Designing a minibinder against a Sel1 repeat protein

Target, a Sel1 repeat family protein from Nitrospiraceae: MQLRFLIPLVLSVVSLTLPAWADFQAGMNAKNRGDFEKALREWQPLAEQGDARAQFYLGLLHQNGDGIPQSNEKAREWYEKSAAQGEANAQFYLGLLSAFGQGGPIDLVQAYMWYSLAAENGHPRGALNRSDLARQMKPAQITEAQKRAKEWKTRTPGL

Starting minibinder: MRRRRSIRRQWRRLREFRAENGLDLEAFFRQVLREADDSDSDSDSEEDAELGELLLREYRKAEERGEDYDPLELFELAAHR

The predicted pose of the binder on its target:
């Protein structure tokens, strides 16, 4: 094995990895400066390739209307793709959207389900928000939400 | 979740505010307080004033800690107070 071939191969692999990693961090830097058009440009291709972090933040851009027309529907679509990969922030935000009735009526069963999944994936406020919802829910609603969470875990992404 | 109608109303207004005025959460939360103070005394204006105070408090806590909370998270934190 000639060192000449190894150097170009290693550089090629690093270049492919570095641009993708740099693109995600460049999106974060752009968002922090308020340059939402650049954040969108950096995250869109990553999200389409399945990067769960980029999918979550693209959902945030849609939710807030930052650099793109506001859409709760588009935000939910991106959050769901991210949540299917176990991204706890996306699961927690699906809970928030359902609990606050964003883009539809308030849905406590759905919110409880998402908070439960977020808590299982390490979100620091998932369990607290689930407990707060439970105070407003009938036992049958809690049973239904628990059933949906269990079914979601066993059938994702086949749901 | 407390204050759900006020939260839904102010969340919609925040999106409109940001489209016109850019990213300035403190300015928006102060506007919530001013509009609640200028409104007739009713249960909605009292809820809006209370929400505005809670939102400012959570915003300032995040700023002191150097945390960059998304606006929906600030509403969620205020809703639990």
């Amino acid at each position: 094995m000639q060192l000449r071939f190894l150097i170009p191969l290693v550089l090629s692999v690093v270049s492919l990895t570095l641009p993708a990693w740099a693109d995600f961090q460049a999106g974060m830097n752009a968002k922090n400066r308020g340059d939402f058009e650049k954040a969108l440009r950096e995250w869109q291709p990553l999200a389409e390739q399945g990067d769960a972090r980029a999918q979550f933040y693209l959902g945030l851009l849609h939710q807030n209307g930052d650099g793109i027309p506001q859409s709760n529907e588009k935000a939910r679509e991106w959050y769901e793709k991210s949540a299917a990969q176990g991204e706890a922030n996306a699961q927690f935000y699906l809970g928030l959207l359902s609990a606050f009735g964003q883009g539809g009526p308030i849905d406590l069963v759905q919110a409880y389900m998402w908070y439960s999944l977020a808590a299982e994936n390490g979100h620091p406020r998932g369990a607290l928000n689930r407990s707060d919802l439970a105070r407003q829910m009938k036992p049958a609603q809690i049973t239904e939400a628990q059933k949906r969470a269990k079914e979601w875990k066993t059938r994702t992404p086949g749901l | 979740m407390r204050r759900r109608r006020s939260i839904r109303r102010q969340w919609r207004r925040l999106r409109e505010f940001r489209a016109e005025n850019g990213l300035d959460l403190e300015a928006f939360f102060r506007q919530v307080l001013r509009e609640a103070d200028d409104s007739d005394s009713d249960s909605d204006s009292e809820e809006d004033a209370e929400l505005g105070e809670l939102l400012l408090r959570e915003y300032r806590k995040a700023e002191e800690r150097g945390e960059d909370y998304d606006p929906l998270e600030l509403f969620e934190l205020a809703a639990h107070r």

The site is largely helical. Target Tyr93, Leu96, Phe100 and Ile106 offer nonpolar surface, surrounded by polar residues such as Asn64, Asp66, Gln102, Arg125 and Asn129. The binder approaches with helices 1 and 4 and nearby loops. All structures and outcomes here are computed, with no experimental confirmation. Each mutant is compared with the parent, the best design so far.

1. R15N, in helix 1, leaves predicted affinity about the same. Arg15 hydrogen-bonds to target Gln70; the shorter Asn keeps the contact without the bond, which suggests the bond contributes little. The parent stays.

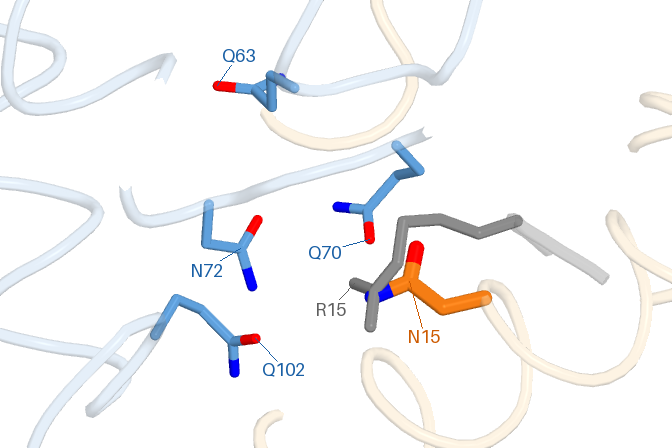
R15N near target Gln70 and Gln102, with the old side chain gray, the new one orange and target residues blue. Dashes in these pictures mark polar contacts in a single prediction; only those that persist from model to model count as bonds in the text.

2. M1L and R8G, at the N-terminus and in helix 1, are computed to be neutral. Leu1 exchanges methionine's contacts with target Ala99 and Phe100 for Ile106, retaining the backbone hydrogen bond to Gln136. Position 8 only grazes the target either way. Neither change is kept.

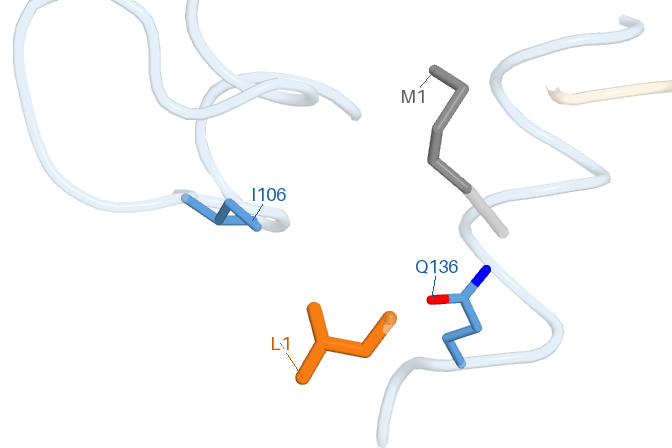
M1L beside target Ile106 and Gln136, with the old binder laid onto the new pose.

3. R8A, L23E and F75A together underperform in silico. The original residues, in helix 1, a loop and helix 4, hardly reach the target, and the mutant cannot be placed reliably. Contacts do not explain the loss, though removing two hydrophobic side chains might disturb the binder's fold.

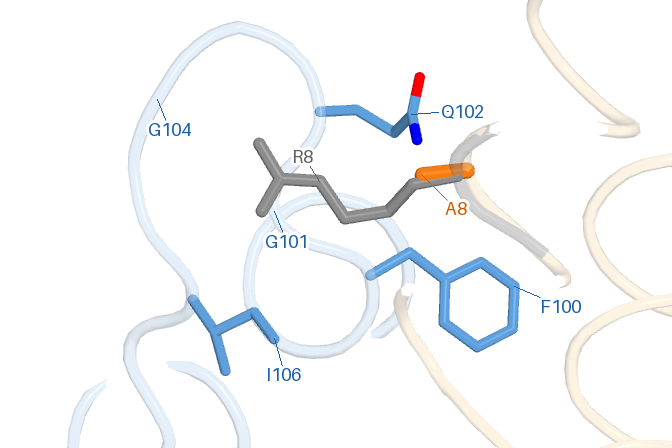
R8A near target Phe100 and Ile106, with the mutant laid onto the parent's pose.

4. R4Q, P71V and E76K are predicted to destabilize the complex, and its geometry becomes uncertain. In the parent, Arg4 meets target Ile106 and Gln136, Pro71 skims Asn64, and helix 4's Glu76 forms a salt bridge with Arg125. Lysine there would face a like charge, a plausible but unisolated cause.

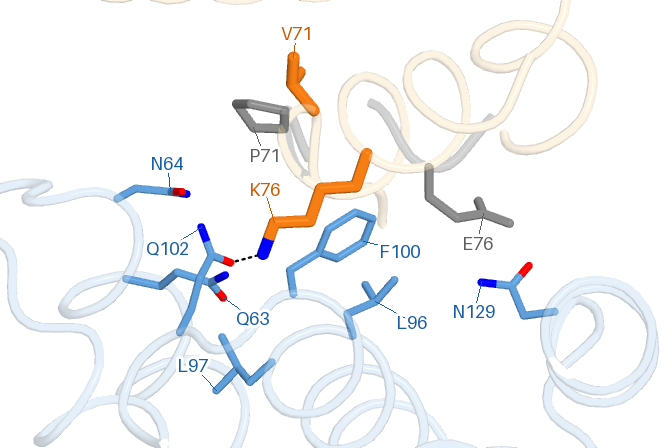
E76K and P71V amid target Asn64, Leu96, Phe100 and Asn129.

5. With W11F and L77E, predicted affinity decreases. No dependable structure emerges. Phenylalanine cannot make the hydrogen bond from helix 1's Trp11 to target Gln102, while glutamate replaces the helix 4 leucine lying against target Arg125. Either change could be responsible.

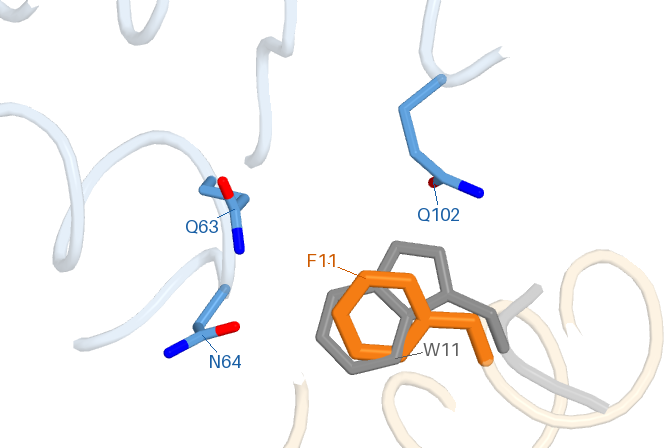
W11F near target Gln63, Asn64 and Gln102.

6. The R4D, D70L mutant is predicted to bind worse. Its placement is unresolved. The binder's loop residue Asp70 hydrogen-bonds to target Gln63, Asn64 and Tyr93, which leucine's side chain cannot do. R4D also shortens and reverses the charge of the residue reaching target Ile106 and Gln136.

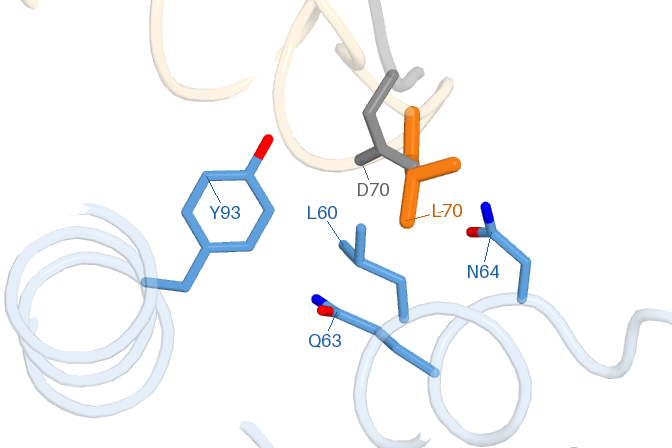
D70L among target Leu60, Gln63, Asn64 and Tyr93.

7. R4Y with E76D outperforms the parent in silico. Tyr4 stays against target Ile106 but loses the hydrogen bond to Gln136. The shorter Asp76 leaves target Phe92 while preserving the Arg125 salt bridge and Asn129 hydrogen bond. An aromatic ring may suit the nonpolar patch, although the changes cannot be credited separately. Both carry forward.

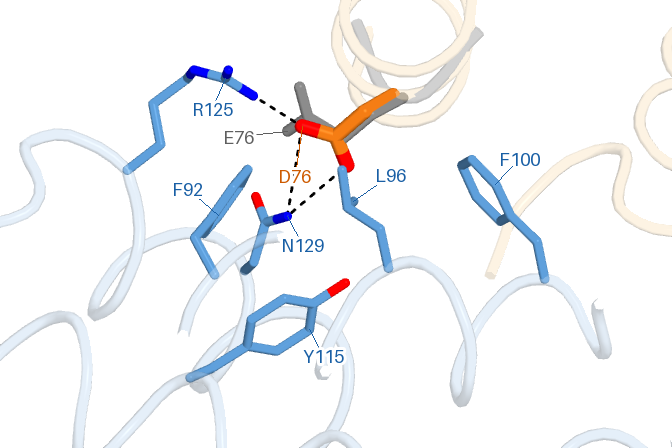
E76D with target Phe92, Leu96, Phe100, Arg125 and Asn129.

8. R8G and L72M are predicted to stabilize the complex. Gly8 gives up arginine's contact with target Phe100 in this parent. In helix 4, Met72 keeps leucine's contacts with target Tyr93, Leu96 and Phe100 and adds Gln63. Flexible methionine may fit better, but R8G could contribute too. This becomes the parent.

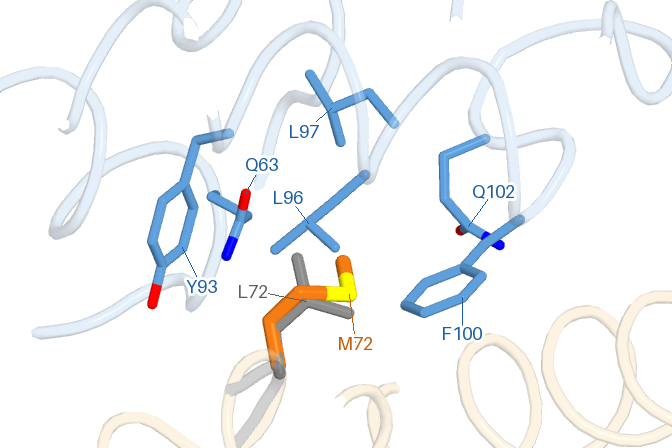
L72M beside target Gln63, Tyr93, Leu96 and Phe100.

9. R18E plus L77K is computed to be strongly unfavorable. Arg18, in helix 1, normally pairs with target Asp66 and hydrogen-bonds to the backbone of Asn64, while Leu77 rests on target Arg125. The mutant has no trustworthy arrangement, but both changes would bring like charges together, so repulsion is a reasonable inference.

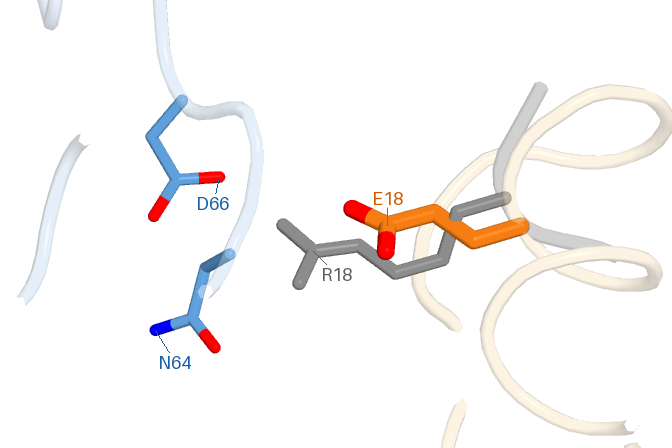
R18E near target Asn64 and Asp66.

10. Predicted affinity decreases sharply with I7G, D68G and P71L. The binding mode is unclear. The glycines remove helix 1's Ile7 contact with target Phe100 and the loop salt bridge from Asp68 to target Lys31, and may loosen the backbone. Pro71 only brushes the target, yet could help shape the start of helix 4.

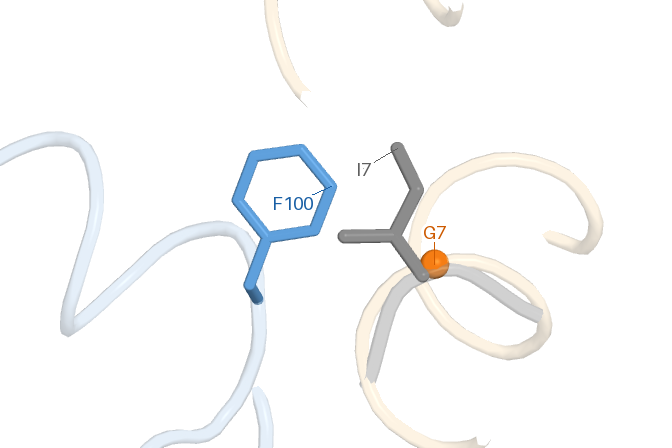
I7G next to target Phe100.

11. W11L is predicted to bind much better. In this parent Trp11 touches only target Gln102, whereas Leu11 also reaches Phe100. Binder Tyr4 and Ala79 gain contact with that ring as Phe75 loses it. The smaller aliphatic side chain probably lets the helices settle around Phe100. This single change carries forward.

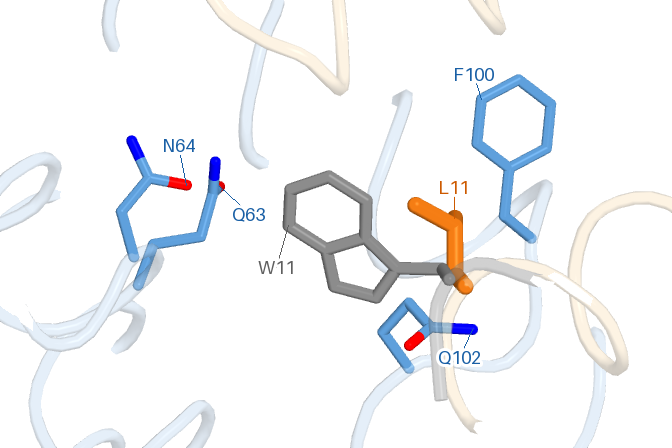
W11L beside target Phe100 and Gln102.

12. D70V and L77A underperform by a wide margin in silico, yielding no credible complex. Valine cannot reproduce Asp70's hydrogen bonds to target Asn64 and Tyr93, whereas Leu77 now has little contact to lose. Together with mutant 6, this points toward a polar requirement at position 70, though neither isolates it.

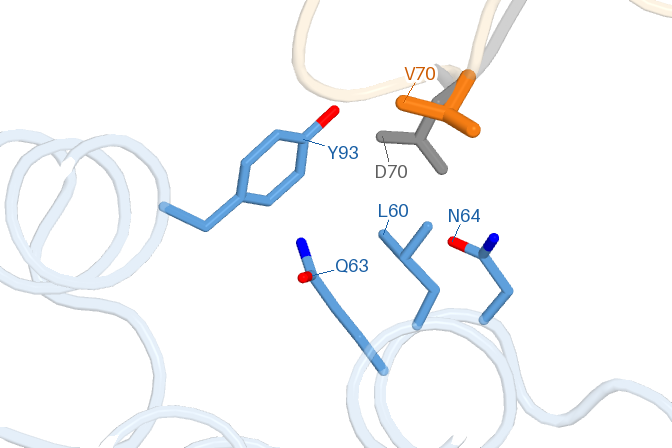
D70V among target Leu60, Gln63, Asn64 and Tyr93.

13. M1L, R5Q and Y69L make no appreciable difference to predicted binding. Like Met1, Leu1 touches target Ile106 and bonds through its backbone to Gln136. Position 5 in helix 1 remains peripheral, and loop position 69 has no lasting target contact. The parent is retained.

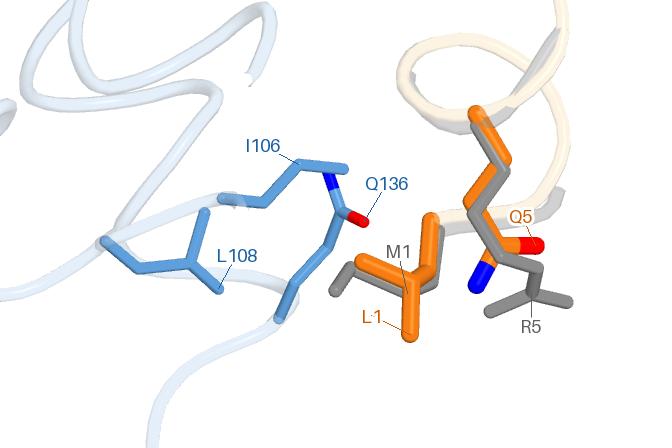
M1L and R5Q near target Ile106, Leu108 and Gln136.

14. Y4W, I7M and E73L are predicted to destabilize the complex severely. Trp4 keeps target Phe100 and Leu133 but trades Leu108 for Gln136. Met7 still meets target Phe100, and position 73 in helix 4 stays marginal. Binder Met1 loses target Ile106, and binder Ala79 loses Phe100. Extra bulk may shift the fit, but these contacts only partly explain so large a loss.

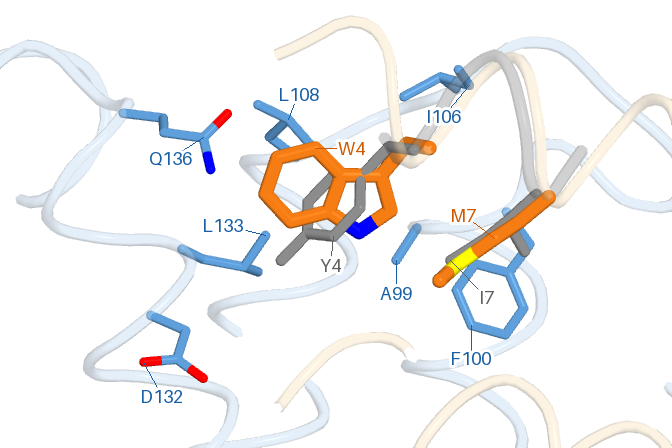
Y4W and I7M with target Phe100, Leu108, Leu133 and Gln136.

15. S43E is computed to be essentially neutral. Neither side chain at this helix 3 position engages the target. Hydrogen bonds shift elsewhere, with target Asp132 switching from binder His80 to Tyr4, to no evident net effect. The change is dropped.

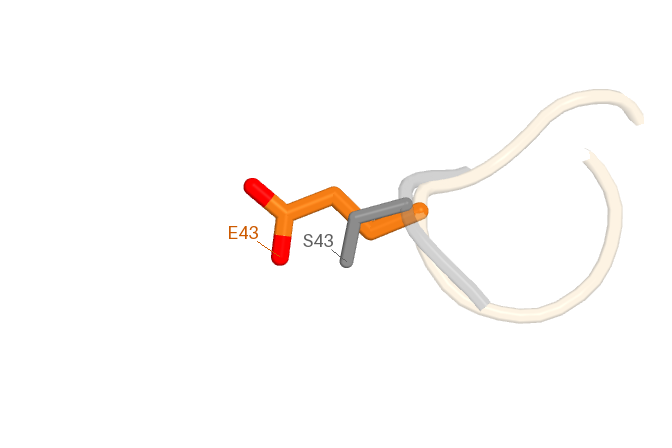
S43E, with no target residue close enough to be drawn.

16. With G8A and L77Y, predicted affinity holds steady. Ala8, like glycine, only skims target Phe100 and Gln102. Tyr77 lies against target Arg125 more fully than leucine does, but the added contact brings no apparent benefit to the pair. The parent stays.

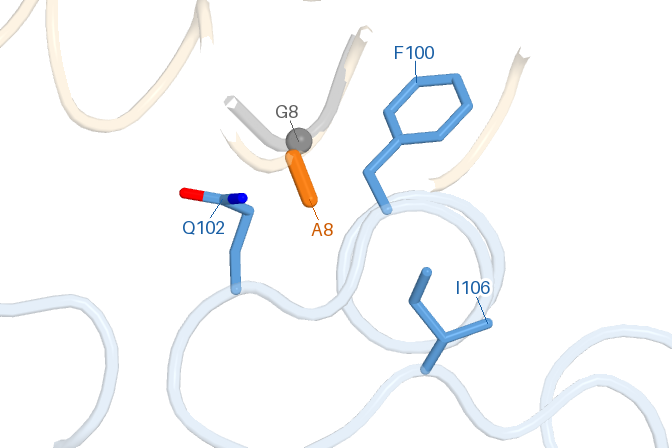
G8A near target Phe100, Gln102 and Ile106.

17. R15N, L33E and R57E are together predicted to bind better. Asn15 again touches target Gln70 without arginine's hydrogen bond. Positions 33 and 57, in helices 2 and 3, make no steady target contact. Elsewhere, binder Arg12 gains a hydrogen bond to the backbone of target Gly101, and binder Asp68 regains target Lys31. R15N alone was neutral in the starting design, so the gain may reflect indirect effects of the glutamates or the changed background. All three are kept.

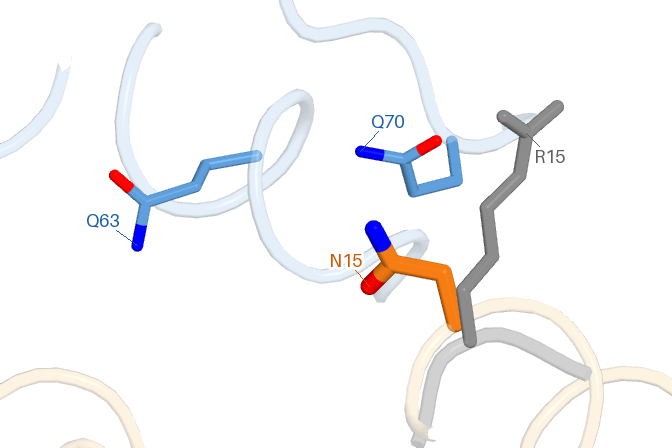
R15N near target Gln63 and Gln70.

Mutant 17 is the best design overall, with a confidently modelled interface and predicted binding far better than the start. It carries R4Y, R8G, W11L, R15N, L33E, R57E, L72M and E76D.

Final sequence: MRRYRSIGRQLRRLNEFRAENGLDLEAFFRQVEREADDSDSDSDSEEDAELGELLLEEYRKAEERGEDYDPMELFDLAAHR

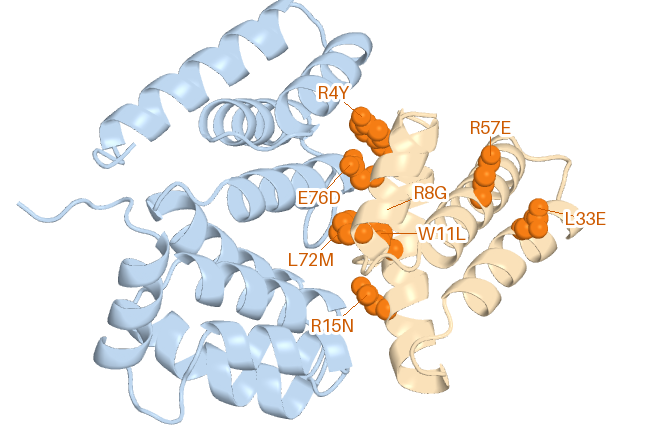
The final complex, with the target pale blue, the binder pale orange and side chains that differ from the start as orange spheres.

The predictions favor a nonpolar cluster around target Phe100, supplied by binder Tyr4, Ile7, Leu11, Met72 and Ala79. Fit appears to matter more than size: leucine replacing tryptophan at position 11 is the only improvement traced to a single change.

Around this cluster, the modelled interface relies on complementary polar groups. Binder Arg18 faces target Asp66, and the binder's acids at 68 and 76 face Lys31 and Arg125. Binder Asp70 hydrogen-bonds to target Asn64 and Tyr93, and binder His80 to Asn129 and Asp132. Binder positions 1, 8 and 15 tolerate the alternatives tried.

The predictions argue against charge reversal at binder positions 18 and 76, hydrophobic residues at 70, charged residues at 77, glycine at 7 and 68, and aspartate or tryptophan at 4. Each warning comes from mutants with several changes, so the individual causes remain inferred.